A binder for the DUF2750 domain protein of Arcobacteraceae: the swaps, round by round

The surface covered by this binder is a mixed one. Part of it is an exposed loop running into a short helix, rich in acidic side chains but also offering a leucine, a tyrosine, a tryptophan and a methionine. Beside it lie the last few residues of the chain and one acidic residue from a separate helix. The target is a DUF2750 domain-containing protein from Arcobacteraceae, and the binder is an 83-residue helical minibinder. Both the structures and the verdicts on binding were computed from predicted complexes; nothing here was measured.

Target sequence: MTVLIPVDSTNRDECVIASIEENKSWAFVTLDGGKISKIEFVERREDISVWIDAVVVINELEYVWPFMDEGIIALIAPTQKSIDEIVEAFLFKDLHDFTV
Starting binder: NEALMREIRRKLREVARERDKERARRIFDEIHRQLRRALLGEIPVTPEERREFRALLRELIRGYARWLRRYRERQRREQQQNQ

Co-folded model of the target and the binder:
């Protein structure tokens, strides 16, 4: 299970979700057995060569059409900021689906 | 703002009938830009108008999902015809 999050820095402990246009990095999170197994910070979305299951964005105004075109699920984290908060909400299905 | 909402509703109806991906994307992108202007405070809107623009944004997102599903179905049928 892989989750992509635009973030404001590459600091695992301090970064928070940012808008797609203003992000400083992409946090590419690999989940295994309901736990974070790896976090990779990449500068460009294009640098990710493996399948992405979901992208998490800050609100419903984010431009997600290219992700939807690729079959990537778009989710909203309106209150969660940190990677750990977002992953927890993702696992408990508390993030808002764009299409519902 | 009534004229803008009417224009957005017209574009949503137009794009539902559009079969070309690039033309459809341009229409969806224009609606998205218009809704961002209204909802990010770039134009004056009343609280009632804001609720209406948010409803249109949800309609836009669902409309794109429906359009994309129909587009993919057409592409699959064309591939099967070429087998």
């Amino acid at each position: 299970m892989t989750v992509l999050i635009p973030v404001d820095s590459t600091n695992r402990d301090e970064c928070v979700i940012a808008s797609i246009e203003e992000n400083k990095s992409w946090a590419f999170v690999t989940l295994d057995g309901g736990k974070i197994s790896k976090i990779e910070f990449v500068e460009r979305r294009e640098d990710i060569s493996v399948w992405i299951d979901a992208v998490v964005v800050i609100n419903e105004l984010e431009y997600v059409w290219p992700f939807m075109d690729e079959g990537i699920i778009a989710l909203i984290a309106p209150t969660q900021k940190s990677i750990d908060e977002i992953v927890e909400a993702f696992l408990f299905k508390d993030l808002h689906d764009f299409t519902v | 703002n009534e004229a803008l909402m009417r224009e957005i509703r017209r574009k949503l109806r137009e794009v539902a009938r559009e079969r070309d991906k690039e033309r459809a994307r341009r229409i969806f992108d224009e609606i998205h830009r218009q809704l961002r202007r209204a909802l990010l405070g770039e134009i004056p809107v009343t609280p009632e108008e804001r609720r209406e623009f948010r409803a249109l944004l949800r309609e836009l997102i669902r409309g794109y999902a429906r359009w994309l599903r129909r587009y993919r179905e057409r592409q699959r049928r064309e591939q099967q015809q070429n087998q």

In the starting model, two binder helices did the work. On helix 2, K21 and R25 formed salt bridges with target D69, R25 also lay against target W65, D29 hydrogen-bonded to target Y63 and W65, and H32 and R36 hydrogen-bonded to the backbone of target L61. L39 and L40 covered that same leucine. On helix 3, R54 paired with target E60, L57 sat against E60 and L61, L60 and Y64 met W65, I61 touched F98 and T99, and L68 and R72 reached the M68 end of the target helix. Each round below was compared with the working design at that point.

The first round made one swap on helix 3 of the binder, G63A. The G63A variant was predicted to show essentially unchanged binding, and the working design stayed as it was. G63 had no lasting contact with the target, and neither did A63. The swap added a single methyl group at a position that did not take part in the modelled interface, which probably explains why so little changed.

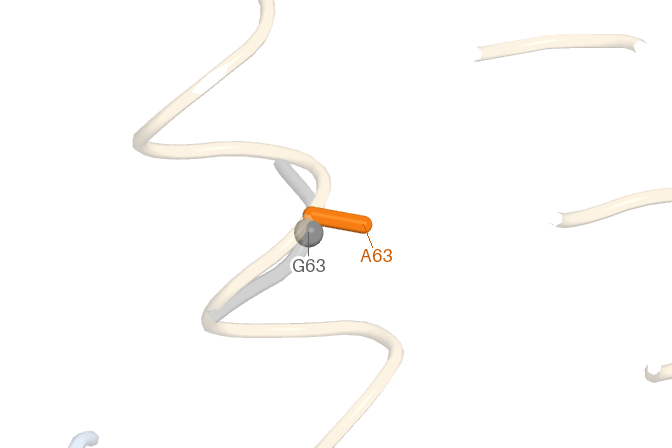
Close-up of G63A on the binder, with the old residue in gray and the new one in orange; target residues would be blue, but none is close enough to be drawn. Only one of the repeated predictions is pictured each time, with dashes for its possible hydrogen bonds; some don't hold up in repeat predictions, and the text doesn't count them.

The next round paired R36M on helix 2 with Y64H on helix 3. Carrying both, the complex with the target appeared far less stable than the working design in the prediction, and neither swap was kept. R36 had hydrogen-bonded to the backbone of target L61 and rested on its side chain; Y64 had covered target W65 and M68 and hydrogen-bonded to D69. The model no longer placed the binder reliably, so the new contacts could not be read. Methionine cannot replace arginine's charge or hydrogen bonds, and histidine is smaller than tyrosine, but the round did not show which loss mattered more.

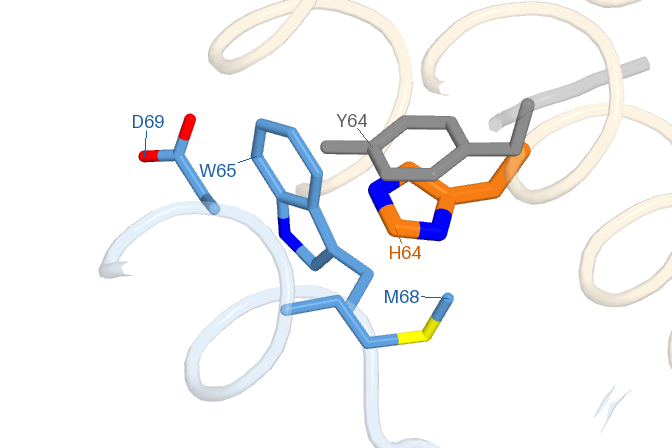
Close-up of Y64H on the binder, with target residues W65, M68 and D69.

Position 64 came up again, this time as Y64F together with L40F on helix 2. This was probably a much worse binder, by the computed ranking, and the working design was left alone. L40 had sat against target L61, while Y64 had both its aromatic contacts and its hydrogen bond to D69. Phenylalanine keeps the ring but loses the hydroxyl, so the bond to D69 could not have survived. L40F put a bulkier ring beside L61 at the same time, and either swap could have been behind the unreliable docking.

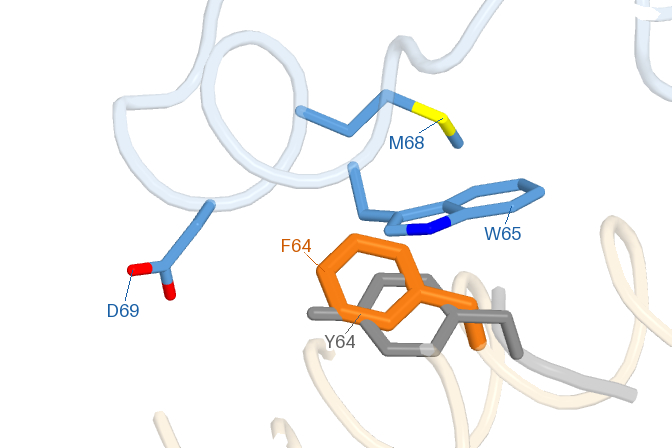
Close-up of Y64F on the binder, with target residues W65, M68 and D69.

I43M changed a residue in the loop between binder helices 2 and 3. Looking at I43M, the predicted binding verdict was neutral, and the swap was not carried forward. Neither isoleucine nor methionine held a lasting contact with the target. Elsewhere, binder H32 picked up a contact with target W65, but this brought no visible gain. Exchanging one hydrophobic side chain for another away from the interface would be expected to matter little.

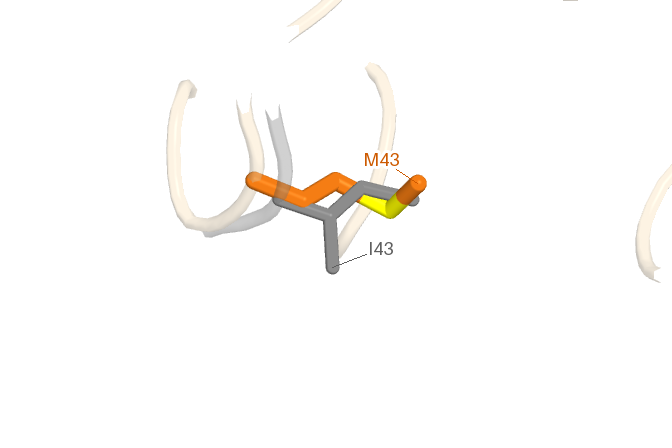
Close-up of I43M on the binder; no target residue is close enough to be drawn.

Two helix 2 swaps followed, R25Y and L39T. The double variant was predicted to show far poorer binding, and the working design did not change. R25 had done two jobs, lying against target W65 and forming a salt bridge with D69. L39 had been one of the leucines covering target L61. Tyrosine could in principle still meet a tryptophan, but it has no positive charge to offer D69, and threonine is smaller and more polar than leucine. The predicted binding mode was lost with both swaps in place, so the blame could not be divided.

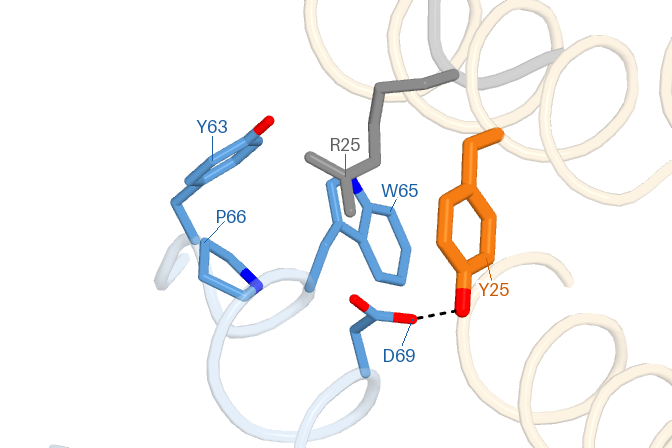
Close-up of R25Y on the binder, with target residues Y63, W65, P66 and D69.

R25 was swapped again in the next round, as R25K, alongside R54H on helix 3. Carrying the pair, the complex appeared less stable than the working design in the prediction, though the binder was still placed with confidence. Neither swap was kept. K25 held the salt bridge with target D69 but gave up the contact with W65. H54 exchanged the salt bridge to target E60 for a hydrogen bond. Lysine's slimmer end probably covers a tryptophan less well than arginine's broad, flat one, although the weaker link to E60 may have counted too.

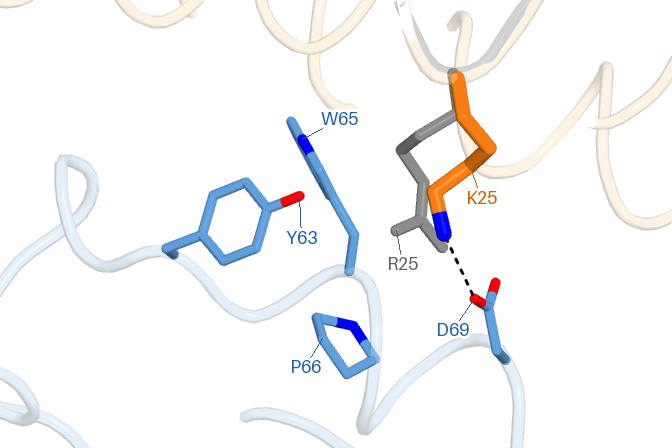
Close-up of R25K on the binder, with target residues Y63, W65, P66 and D69.

K21E and D29H were then tried together on helix 2. This was probably a far worse binder, going by the prediction, and the working design stood. K21 had paired with target D69, and D29 had hydrogen-bonded to target Y63 and W65 while resting against Y63. After the swaps, no dependable arrangement of the complex remained. A glutamate at binder position 21 would face D69 with like charge, a likely source of repulsion, but D29H changed in the same round and could not be cleared.

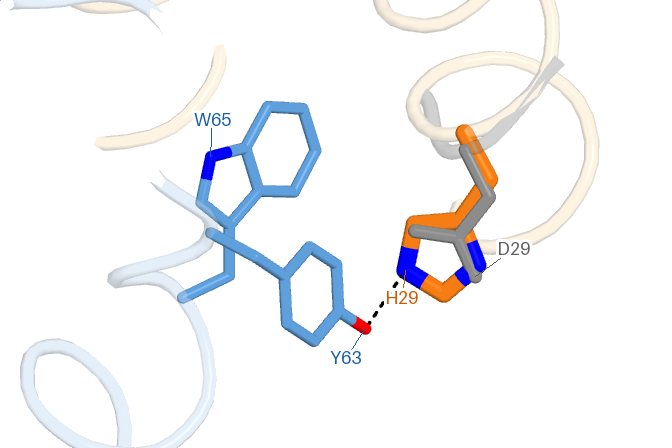
Close-up of D29H on the binder, with target residues Y63 and W65.

The following round combined R25E with R54K. The predicted verdict was strongly unfavorable, and both swaps were dropped. R25 had met W65 and D69 on the target, and R54 had paired with E60. R54K keeps a positive charge near E60, whereas R25E reverses the charge next to D69. Repulsion at position 25 therefore looks the likelier cause, but that is an inference, since the two were not separated and the new complex could not be modelled with confidence.

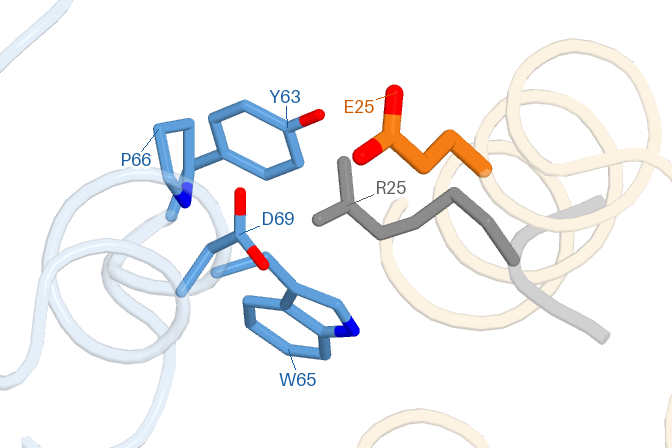
Close-up of R25E on the binder, with target residues Y63, W65, P66 and D69.

R36K was tried alone on helix 2. The R36K variant was predicted to show about the same binding, so the working design still had R36. The contacts did shift: the hydrogen bond to the backbone of target L61 went, a salt bridge with target E21 appeared, and the packing against L61 remained. One polar link seems to have been traded for another, with the positive charge kept throughout.

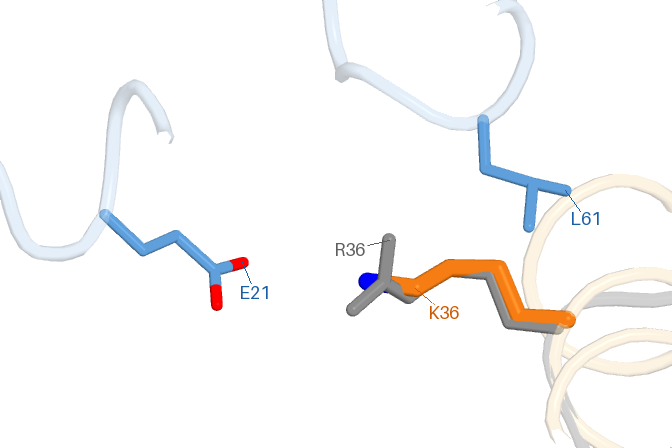
Close-up of R36K on the binder, with target residues E21 and L61.

D29N on helix 2 and L57F on helix 3 came next. Carrying both, the complex with the target appeared far less stable than the working design in the prediction, and neither went forward. D29 had bonded to target Y63 and W65, and L57 had nestled against E60 and L61. Asparagine is close to aspartate in size but has no charge, while phenylalanine is bulkier than leucine. Either change might have upset the fit, and with no trustworthy pose the round could not say which.

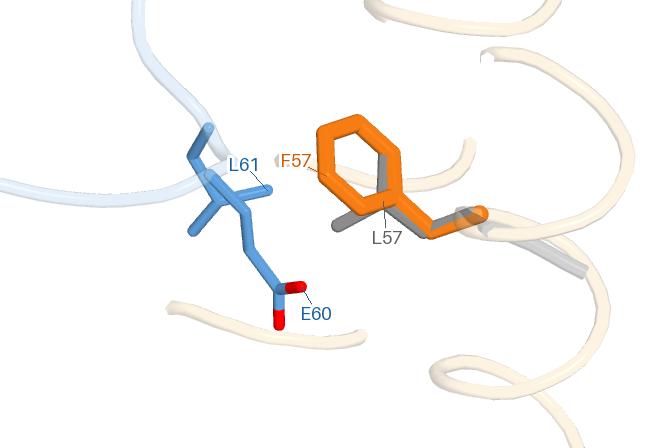
Close-up of L57F on the binder, with the variant laid onto the earlier design's pose and target residues E60 and L61 drawn.

R36K then returned in combination with E59R on helix 3. This was probably a better binder than the working design, by the computed ranking, and both swaps were carried forward. K36 again showed its salt bridge with target E21 and its packing on L61. Neither E59 nor R59 made a lasting contact with the target. Because R36K alone had been neutral, the gain seems to depend on E59R, alone or in partnership with K36. The listed contacts do not explain it; a positive charge in place of a negative one may simply suit a target surface this acidic.

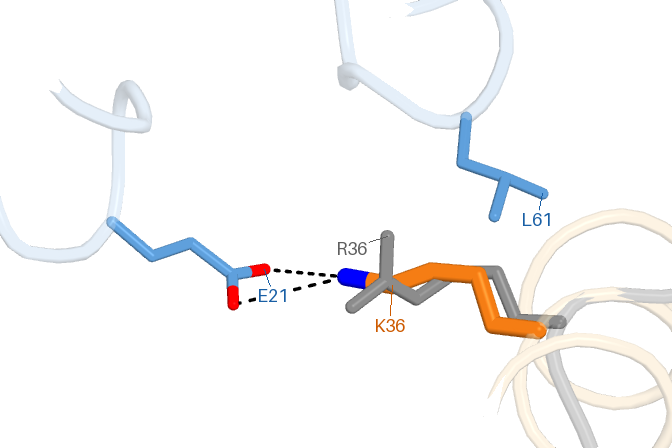
Close-up of R36K on the binder, with target residues E21 and L61.

With K36 and R59 now in the working design, L40Q was tried on helix 2. Looking at L40Q, the predicted verdict was favorable, and the swap was carried forward. Leucine and glutamine both lay against target L61, so the contact survived the change to a polar side chain. The contact list does not show where the gain came from. One possibility is that this position is partly exposed to water, where glutamine would be more at ease than leucine.

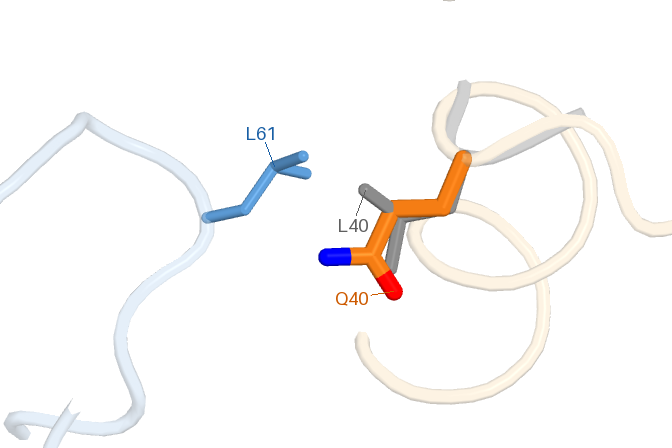
Close-up of L40Q on the binder, with target residue L61.

D29E was the next swap, at a helix 2 position where the working design's aspartate now hydrogen-bonded to and rested on target Y63. The D29E variant was predicted to show poorer binding, and D29 stayed. E29 kept both contacts with Y63. H32 even gained a hydrogen bond and packing with target W65, and I61 gained a contact with E60. The contacts alone therefore do not account for the drop. Glutamate has the same charge but is longer, and the site may favor the shorter side chain.

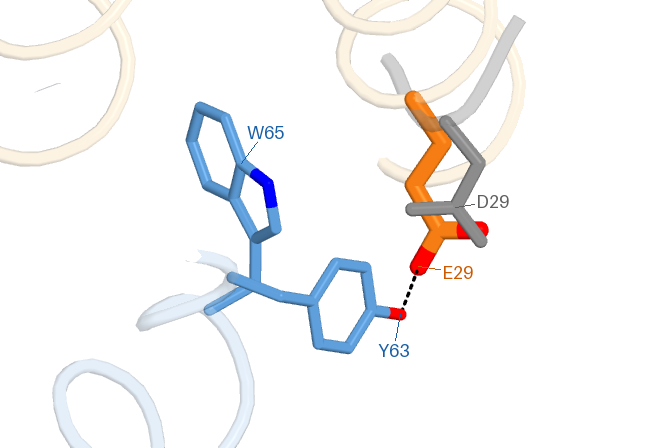
Close-up of D29E on the binder, with target residues Y63 and W65.

The same position was then given a histidine, D29H, with nothing else altered. Carrying it, the complex with the target appeared far less stable than the working design in the prediction, and the aspartate was retained. The model lost its firm placement of the binder, so any contacts made by H29 could not be trusted. Histidine replaces a small acidic side chain with a ring that lacks the negative charge, which probably does not suit the spot beside target Y63.

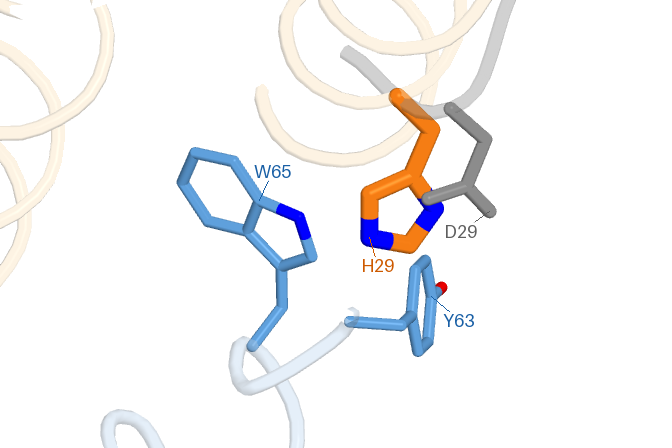
Close-up of D29H on the binder, with target residues Y63 and W65.

D29E reappeared with E2R, a swap near the start of binder helix 1. This was probably a worse binder, according to the prediction, and neither swap was kept. Position 2 had no lasting target contact before or after. E29 again held Y63, H32 again gained its W65 contacts, and R62 gained a hydrogen bond to the backbone of target V100. The verdict matched that for D29E alone, so E2R offered no evident rescue; charge reversal so far from the interface would be expected to do little.

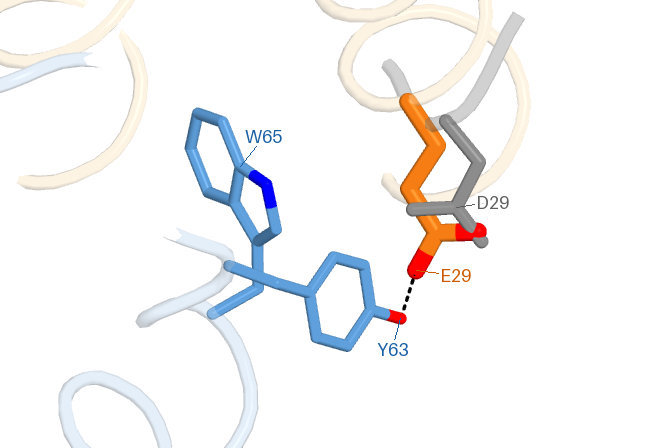
Close-up of D29E on the binder, with target residues Y63 and W65.

The last swap was R62Y on helix 3. Looking at R62Y, the predicted verdict was unfavorable, and R62 remained. The arginine had only grazed target T99 and V100, and the tyrosine made no lasting contact at all. Nearby, I61 lost its packing on T99. The loss of a long, charged side chain probably loosened the binder's hold on the end of the target chain, though the original contact was slight.

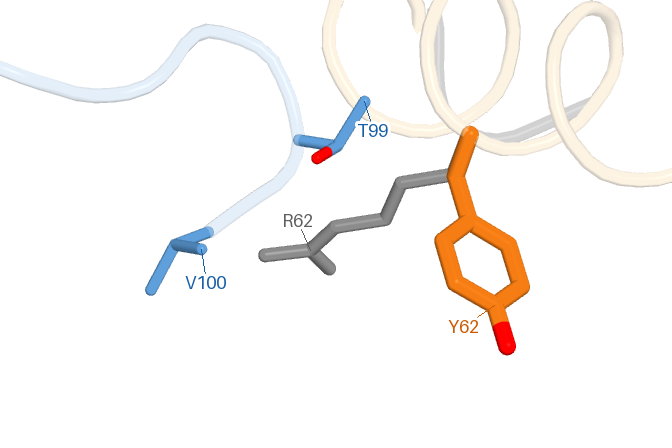
Close-up of R62Y on the binder, with target residues T99 and V100.

The best design of the run was therefore the one carrying R36K, E59R and L40Q. It was predicted to be a far better binder than the starting design, and its modelled interface was confident. R58, which had no listed contact at the start, now hydrogen-bonded to the backbone of target F98 and V100.

Final binder: NEALMREIRRKLREVARERDKERARRIFDEIHRQLKRALQGEIPVTPEERREFRALLRRLIRGYARWLRRYRERQRREQQQNQ

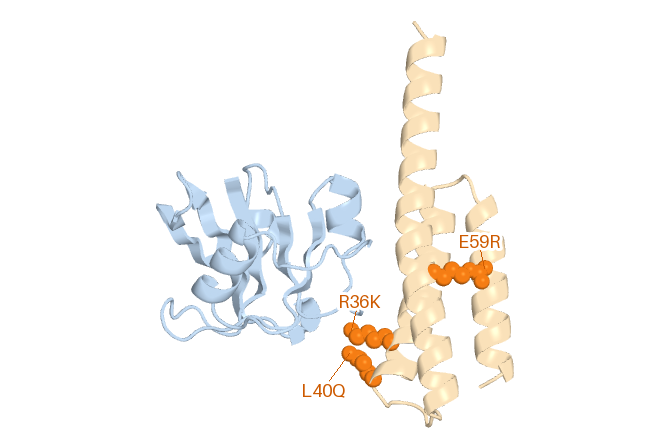
The whole final complex, with the target in pale blue, the binder in pale orange, and the side chains that differ from the start shown as orange spheres.

What this target wants from a binder, as far as the predictions go, is positive charge around its acidic residues and a snug hydrophobic fit between them. K21 and R25 both paired with target D69, and every round that replaced either one scored worse. Arginine is the favored choice at 25, where it can also cover W65, though each swap there had a partner. Acidic side chains at 21 and 25 are best avoided. At 36, lysine did as well as arginine, while methionine was tried only alongside Y64H.

Position 29 gave the clearest lesson. Aspartate was favored over glutamate, and strongly over histidine, each tested alone; asparagine also did badly, but together with L57F. At 64, tyrosine supplies both a ring for W65 and M68 and a hydrogen bond to D69. Histidine and phenylalanine both coincided with large losses, each in a pair, so keeping tyrosine is the cautious choice.

Around target L61, the predictions favor keeping L39 and L57, whose replacements were never tested alone, and using glutamine at 40. A bulky ring at 40 remains doubtful. R62 is worth keeping near the end of the target chain, and R59 appears helpful even without a direct contact. Positions 43 and 63 tolerated small changes without gain, so effort is better spent elsewhere.